# Side-chain swaps in an antibody Fv against a Bacillus DNA-packaging protein

The target was a DNA-packaging protein from Bacillus.

Target sequence: MKISLDEAKQYLRIDGSEDDDILTSFIVAAEEYLKDAGVTNTQAERYKIAVMILVTEWYENRGVSRVSDKASYSLQSLILQLR

Starting Fv, with heavy (HC) and light (LC) chains each numbered sequentially: VH: EVQLVQSGAEVKKPGESLKISCKGSGYNFSNSNLGWVRQMPGKGLEWMGIIAVFIGVARYSPSFQGQVTISADKSITTAYLQWSSLKASDTAMYYCARYKFSGGDLRLYWGQGTLVTVSS VL: DIVMTQTPLSSPVTLGQPASISCRSSQSLLDSNGNNRLSWLQQRPGQPPRLLIYKASTRASGVPDRFSGSGAGTDFTLKISRVEAEDVGVYYCMQSLYLPFTFGGGTKVEIK

Folding the sequences together gives this model.
């Protein structure tokens, strides 16, 4: 299961649509980041959580793309579980 | 008002490189999502991938992963589709399309297409 | 990836008669706000595709009211109430719920 735009907006508690394009961009980037990190199990609910941690981090930092190793404890644990 | 103008038709030989372009105008290109779609002669539409222009990250269909490169240059509002080594099977029409999201709405704005012919 | 299946592959139609195109998805296209993330595209011969219908049933600007979309979840239908010569072309469904956004195989509408 992958994450949709409306799921991301619900997680972030966003009511408007002004940021819909940029949120879609963060979903694209988050899924690519996880693929590059070796994640293969995209059907697990934990995959959605990992995507949402990344999207939240980037959305709150307003457009900083972090195709980098910077990740929280929760994200690192999820990546290991999803390999 | 939204316009996507693609580069002209190409005739190439197998093994040659190619980079085709899609220039956007009339909207905020830097915050946009732009996809590339292949249509082989007499065949249907195939999604190749999408670039999140703001971040500069592309995501590909599995069939096209490693086969092409999608990129963008914000300074000239232009996206690119690139092959390092063309094959005869790359002969097709290639469309760029802007994916505009607004709530539950998806609006699509298409380029005119770039015909790529690869023959030995 | 969400697989989109269209039927029929070809739909020869007498001018002025209706046409109906089916699209099925391998999983529900209903989002959490109650919108079906399904679009219909028209591609006339020699032209790029154009958006006809989005959210399963909403006509895009400039699309004649003889085009209508219906369905929900996994089953969707595009109808043309009275086919005109300008309606000749290939029609595609496309889902926009989850990346990658995928297309149906297309349905060719032609005048017999």
């Amino acid at each position: 299961m992958k994450i949709s735009l409306d799921e991301a907006k619900q997680y972030l508690r966003i009511d408007g649509s002004e940021d819909d394009d940029i949120l879609t961009s963060f979903i694209v980037a988050a899924e690519e980041y996880l693929k590059d990190a070796g994640v293969t199990n995209t059907q697990a609910e934990r995959y959605k959580i990992a995507v949402m941690i990344l999207v939240t981090e980037w959305y709150e930092n307003r457009g900083v793309s972090r195709v980098s190793d910077k990740a929280s404890y929760s994200l690192q644990s999820l990546i290991l579980q999803l390999r | 008002e939204v316009q996507l103008v693609q580069s002209g038709a190409e005739v190439k030989k197998p093994g040659e490189s190619l980079k085709i372009s899609c220039k956007g105008s009339g909207y905020n290109f830097s915050n946009s999502n732009l996809g590339w779609v292949r249509q082989m002669p007499g065949k249907g539409l195939e999604w190749m991938g999408i670039i999140a222009v703001f971040i500069g990250v592309a995501r590909y269909s599995p069939s096209f992963q490693g086969q092409v490169t999608i990129s963008a240059d914000k300074s000239i509002t232009t996206a690119y589709l690139q092959w390092s080594s063309l094959k005869a099977s790359d002969t097709a029409m290639y469309y760029c399309a802007r994916y505009k999201f607004s709530g539950g709405d998806l609006r699509l704005y298409w380029g005119q297409g770039t015909l790529v012919t690869v023959s030995s | 990836d969400i697989v989109m299946t269209q039927t029929p592959l070809s739909s020869p139609v007498t001018l002025g008669q209706p046409a109906s195109i089916s699209c099925r998805s391998s999983q529900s296209l209903l989002d959490s706000n109650g919108n079906n993330r399904l679009s219909w595209l028209q591609q006339r011969p020699g032209q790029p595709p154009r958006l006809l219908i989005y959210k399963a049933s909403t006509r895009a600007s400039g699309v004649p009211d003889r085009f209508s979309g219906s369905g929900a979840g996994t089953d969707f239908t595009l109808k043309i109430s009275r086919v005109e010569a300008e309606d000749v072309g290939v029609y595609y469904c496309m889902q926009s719920l989850y990346l990658p956004f995928t297309f149906g195989g297309g349905t060719k509408v032609e005048i017999k």

All structures and effects on binding were computed, and none was tested by experiment.

## Trial 1: HC Ile55 to Met and HC Ser102 to Lys

HC Ile55, in CDR-H2, rested against target Ser25, Phe26 and Ala29, while HC Ser102, in CDR-H3, only grazed target Ser17 and Asp20. The predicted outcome of swapping in Met and Lys was a gain in binding, and this variant became the template for further swaps.

Met55 kept the old contacts and also reached target Trp58. Lys102 stayed peripheral, and LC Asp1 lost its salt bridge to target Lys2. The longer, flexible methionine may have suited this largely nonpolar patch, but neither swap was tested alone.

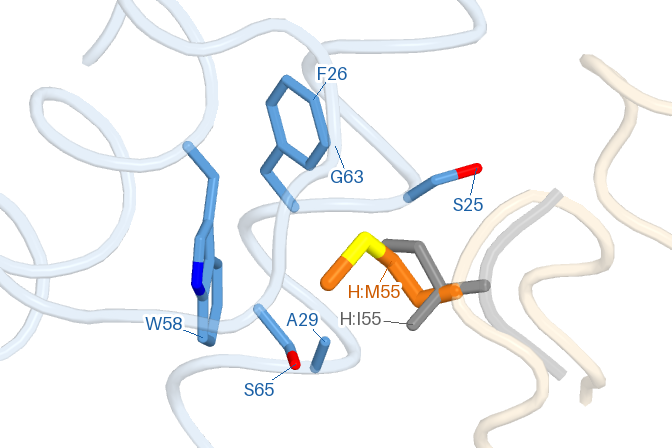
HC Ile55 to Met near target Ser25, Phe26, Ala29 and Trp58, with the old side chain gray, the new one orange and target residues blue. Each close-up shows one of several predicted models, with close polar atoms joined by dashes; the text goes by what most predictions agree on, which may be fewer bonds.

## Trial 2: HC Met55 to Phe and LC Asn33 to Gly

HC Met55 touched target Ser25, Phe26, Ala29 and Trp58, and LC Asn33, in CDR-L1, hydrogen-bonded to target Gln10. When Phe and Gly were introduced, predicted binding was greatly weakened, so the template stayed.

The complex could not be modeled reliably. A rigid ring might have crowded the patch, or glycine might have cost the hydrogen bond and loosened its loop.

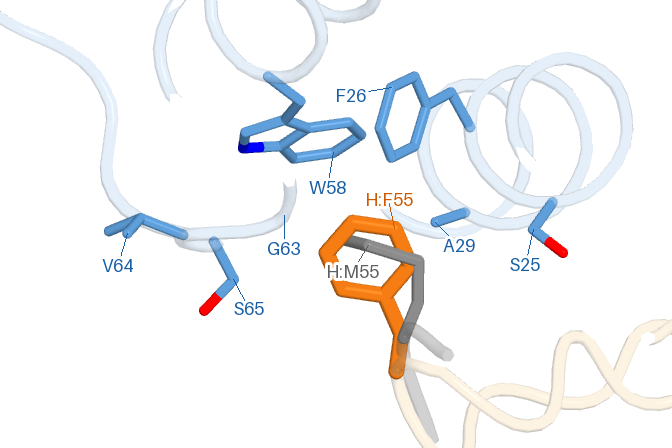
HC Met55 to Phe, with target Ser25, Phe26, Ala29 and Trp58.

## Trial 3: HC Met55 to Pro

Proline replaced HC Met55, which lay across target Ser25, Phe26, Ala29 and Trp58. The variant's computed affinity came out about even with the template's, and Met was kept.

Pro55 touched only target Ala29. HC Asn31 and HC Phe54 lost contact with target Ile22 and Gly63, respectively, while LC Asp1 regained its salt bridge to target Lys2. That bridge or a stiffer loop may have compensated, or reaching Trp58 may have mattered little.

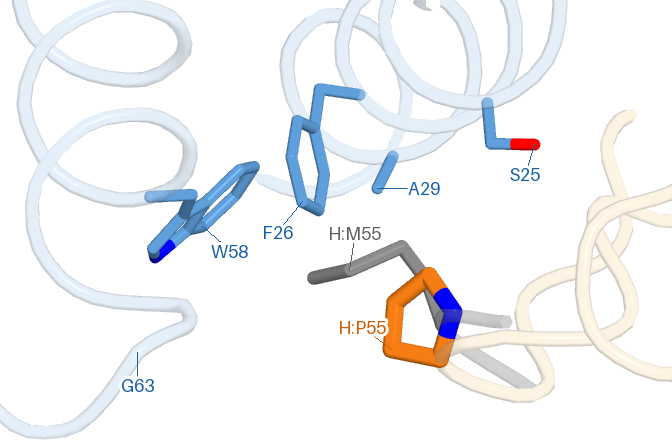
HC Met55 to Pro, with target Ser25, Phe26, Ala29 and Trp58.

## Trial 4: HC Asn33 to Ser

HC Asn33, in CDR-H1, hydrogen-bonded to the target's Ser25 and Asp21 backbone and leaned on its Thr24. Putting serine there was predicted to make binding weaker, and the swap was dropped.

Ser33 retained only the bond to Ser25, probably being too short to span these residues. New backbone hydrogen bonds from HC Asn31 and HC Ser32 apparently did not compensate, and HC Met55 lost contact with target Ser25.

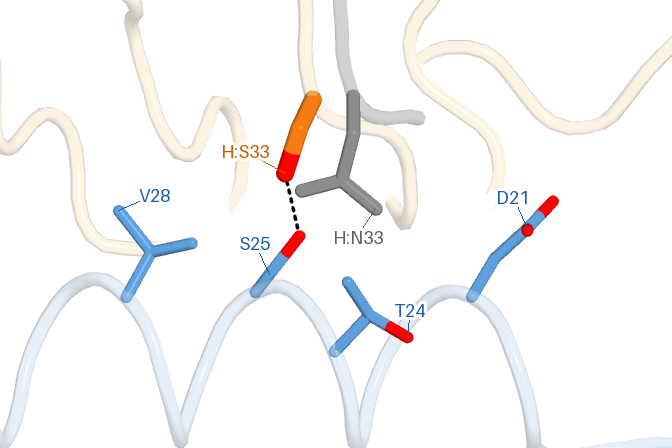
HC Asn33 to Ser, with target Asp21, Thr24 and Ser25.

## Trial 5: LC Tyr98 to Phe

LC Tyr98, in CDR-L3, lay along target Lys2, Ile3 and Ser4. The modeled result of removing its hydroxyl was a loss of binding, so Tyr stayed.

Phe98 touched only Lys2. LC Asn33 gained a hydrogen bond to target Asp6, but HC Ile50, Lys100 and Phe101 lost their respective contacts with target Val28, Asp21 and Leu5. The hydroxyl may have helped seat the whole Fv, although no hydrogen bond to it was seen.

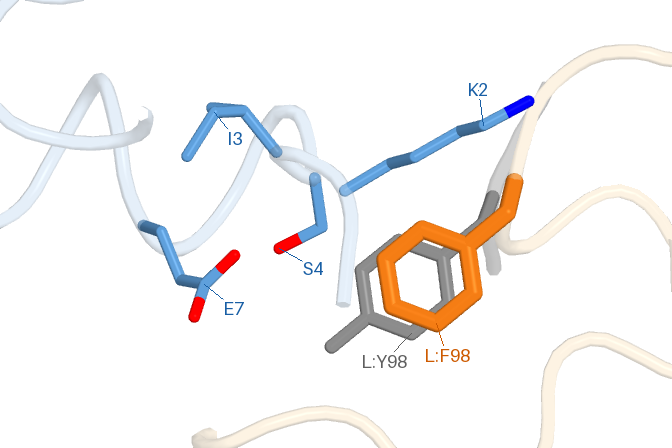
LC Tyr98 to Phe, with target Lys2, Ile3 and Ser4.

## Trial 6: HC Ala52 to Gln

HC Ala52, in CDR-H2, sat against Ser25 and Val28 on a target helix. With glutamine in its place, predicted binding was sharply weakened, and the template was unchanged.

No dependable model of the complex emerged. The alanine methyl probably occupied a space too tight for a long polar side chain.

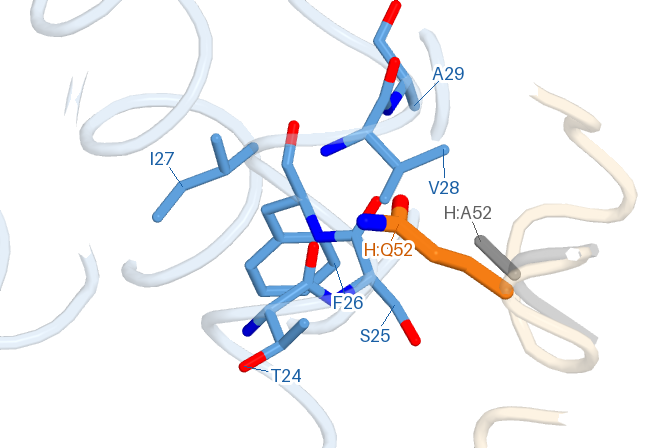
HC Ala52 to Gln, overlaid on the template's pose, with target Ser25, Val28 and Ala29.

## Trial 7: HC Ala52 to His and HC Lys100 to Tyr

HC Ala52 contacted target Ser25 and Val28, and HC Lys100, in CDR-H3, formed a salt bridge with target Asp21. The expected affinity of the His and Tyr variant came out far behind the template's, and neither swap was kept.

Its placement on the target was uncertain. Crowding by histidine and removal of the charge facing Asp21 were both plausible causes, which this trial could not separate.

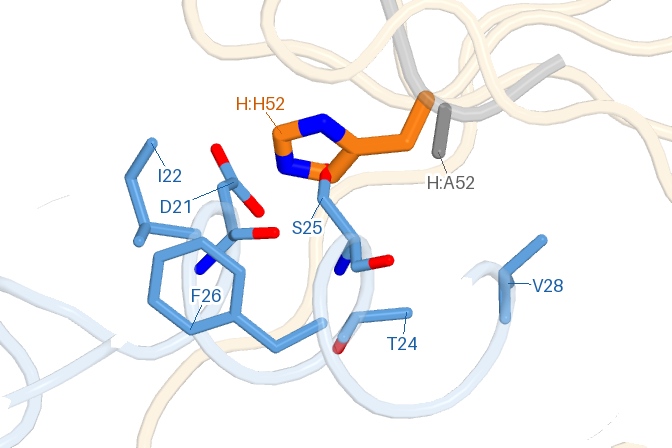
HC Ala52 to His, overlaid on the template's pose, with target Asp21, Ser25 and Val28.

## Trial 8: HC Ala52 to Pro and HC Val57 to Thr

Within CDR-H2, HC Ala52 met target Ser25 and Val28, and HC Val57 met target Ala29 and Glu32. Adding Pro and Thr was predicted to make binding much weaker, so both were discarded.

The model was too uncertain to yield contacts. Proline may have distorted the loop, or threonine may have buried an unpaired hydroxyl.

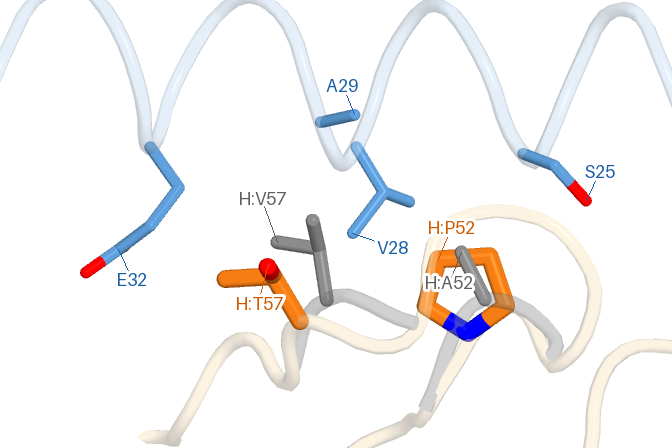
HC Ala52 to Pro and HC Val57 to Thr, with target Ser25, Val28, Ala29 and Glu32.

## Trial 9: HC Phe101 to Arg and LC Tyr98 to Ala

HC Phe101, in CDR-H3, nestled against target Leu5, Asp20 and Thr24, with a backbone hydrogen bond to Asp21. LC Tyr98 covered target Lys2, Ile3 and Ser4. The computed outcome of the Arg and Ala swaps was a loss of binding, and the template stood.

Arg101 kept only Leu5 and the backbone bond, while Ala98 merely brushed target Met1. Other contacts shifted, with both gains and losses. The missing aromatic surface was a likely cause, though each ring's share was unknown.

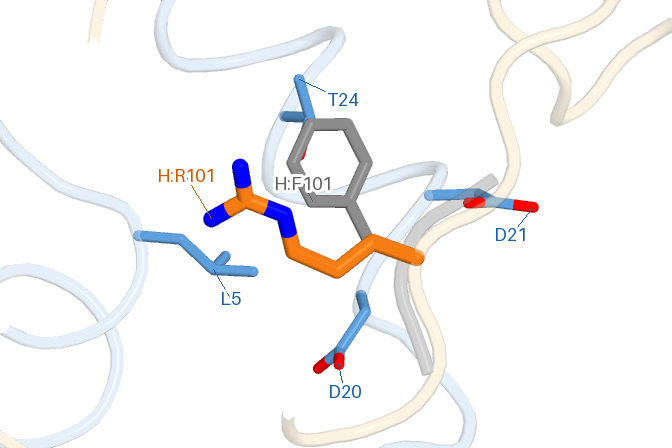
HC Phe101 to Arg, with target Leu5, Asp20, Asp21 and Thr24.

## Trial 10: LC Ser32 to Thr

LC Ser32, in CDR-L1, hydrogen-bonded to target Asp6 and Gln10. When threonine was introduced, predicted binding improved, and the variant became the template.

Thr32 kept the backbone and side-chain bonds to Asp6 and pressed against Asp6 and Gln10, although this model lacked the hydrogen bond to Gln10. The extra methyl probably added packing while leaving the hydroxyl available.

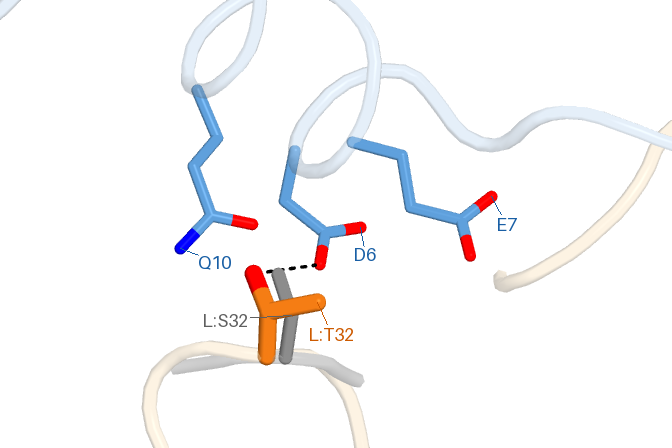
LC Ser32 to Thr, with target Asp6, Glu7 and Gln10.

## Trial 11: HC Met55 to Phe

HC Met55, still against target Ser25, Phe26, Ala29 and Trp58, was changed to phenylalanine, this time alone. The variant's modeled affinity came out behind the template's, so Met remained.

Phe55 traded Ser25 for target Ser65 and kept the rest. The rigid ring presumably fitted less comfortably. The milder loss than in trial 2 suggested that LC Gly33 had contributed there, although the templates differed.

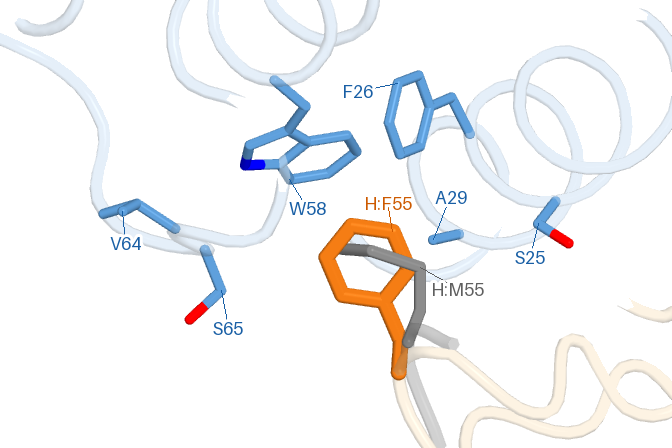
HC Met55 to Phe, with target Ser25, Phe26, Trp58 and Ser65.

## Trial 12: HC Met55 to Trp

Tryptophan took the place of HC Met55 at target Ser25, Phe26, Ala29 and Trp58. The swap was predicted to make binding far weaker and was not kept.

Trp55 preserved those contacts and added target Arg66, so the contacts did not explain the loss. Accommodating its bulk may have strained the fit.

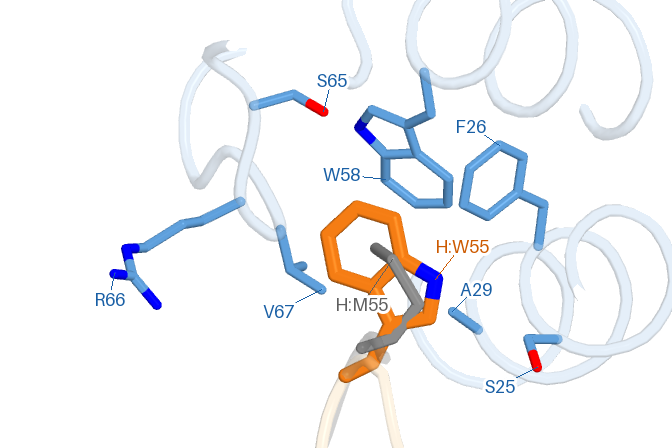
HC Met55 to Trp, with target Phe26, Trp58 and Arg66.

## Trial 13: HC Met55 to Glu

Glutamate, similar in length but charged, replaced HC Met55 against target Ser25, Phe26, Ala29 and Trp58. The predicted outcome was a large loss of binding, and the template held.

No trustworthy binding arrangement was found. Burying a carboxylate against mostly nonpolar residues was probably costly.

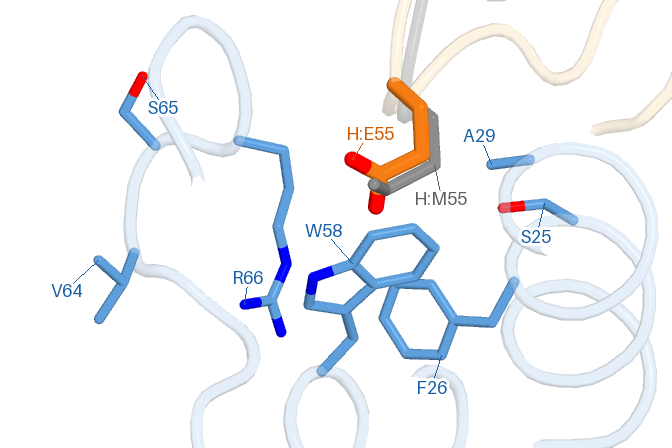
HC Met55 to Glu, with target Phe26, Ala29 and Trp58.

## Trial 14: HC Arg59 to Tyr

HC Arg59, in CDR-H2, lay against target Glu31 and Glu32 and formed salt bridges with them. When tyrosine was introduced, computed binding improved, and the swap joined the template.

Tyr59 gave up the salt bridges but rested along target Glu31, Glu32 and Lys35, and the backbone of HC Tyr60 gained a hydrogen bond to that lysine. Exposed salt bridges compete with water, so a ring covering the carbon stems of these side chains may have been worth more.

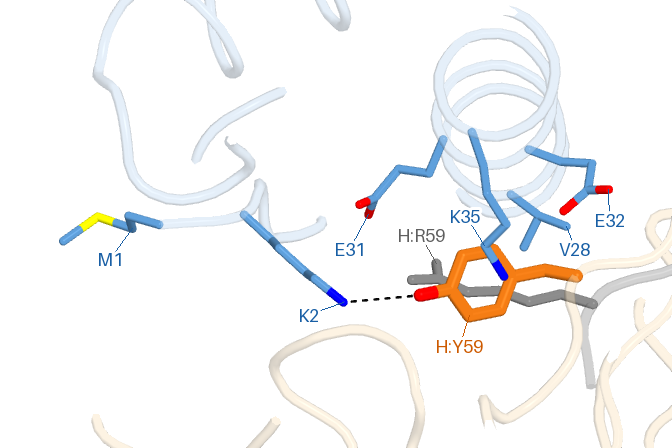
HC Arg59 to Tyr, with target Glu31, Glu32 and Lys35.

## Trial 15: HC Met55 to Phe and LC Leu99 to Phe

HC Met55 contacted target Ser25, Phe26, Ala29 and Trp58. LC Leu99, in CDR-L3, touched target Val28 and made a backbone hydrogen bond to target Lys2. The predicted affinity of the double Phe variant fell far behind the template's, and it was set aside.

Phe55 added target Ser65 and Phe99 added target Thr24 and Ile27, but HC Tyr59 came away from target Glu32 and Lys35. The extra bulk may have shifted the Fv. Phe55 alone had cost less on an earlier template, so Phe99 possibly deepened the loss.

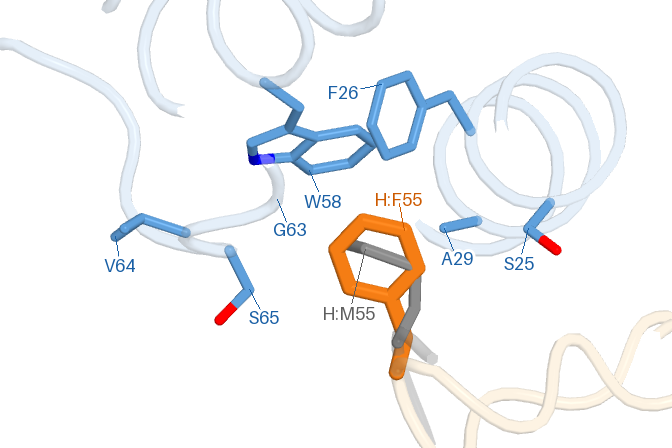
HC Met55 to Phe, with target Phe26, Trp58 and Ser65.

## The resulting design

The best design carried HC Ile55 to Met, HC Arg59 to Tyr, HC Ser102 to Lys and LC Ser32 to Thr. It was predicted to bind far better than the starting Fv, with a confidently modeled interface.

Final sequence: VH: EVQLVQSGAEVKKPGESLKISCKGSGYNFSNSNLGWVRQMPGKGLEWMGIIAVFMGVAYYSPSFQGQVTISADKSITTAYLQWSSLKASDTAMYYCARYKFKGGDLRLYWGQGTLVTVSS VL: DIVMTQTPLSSPVTLGQPASISCRSSQSLLDTNGNNRLSWLQQRPGQPPRLLIYKASTRASGVPDRFSGSGAGTDFTLKISRVEAEDVGVYYCMQSLYLPFTFGGGTKVEIK

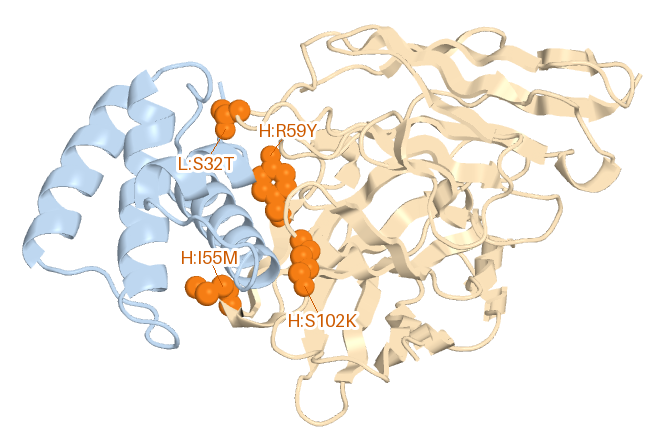
The whole final complex, with the target pale blue, the binder pale orange and side chains changed from the start as orange spheres.

## What the predictions favored

Along the target helix bearing Ser25, Val28 and Lys35, the predictions favored a hydrogen-bonding Asn at HC 33, a small Ala at HC 52 and an aromatic Tyr over Arg at HC 59. HC 55 suited a nonpolar, nonaromatic residue such as Met, with Pro about equal.

Near the target's N-terminus, they favored Tyr at LC 98 and Thr, with its hydroxyl and methyl, at LC 32. HC Arg98 and HC Lys100 paired with target Asp21 beside the packing ring of HC Phe101, though none was tested alone.

The models argued against aromatic bulk or negative charge at HC 55, enlarging HC Ala52, and trimming HC Asn33 or LC Tyr98. Larger side chains that simply touched more of the target did not reliably improve predicted binding.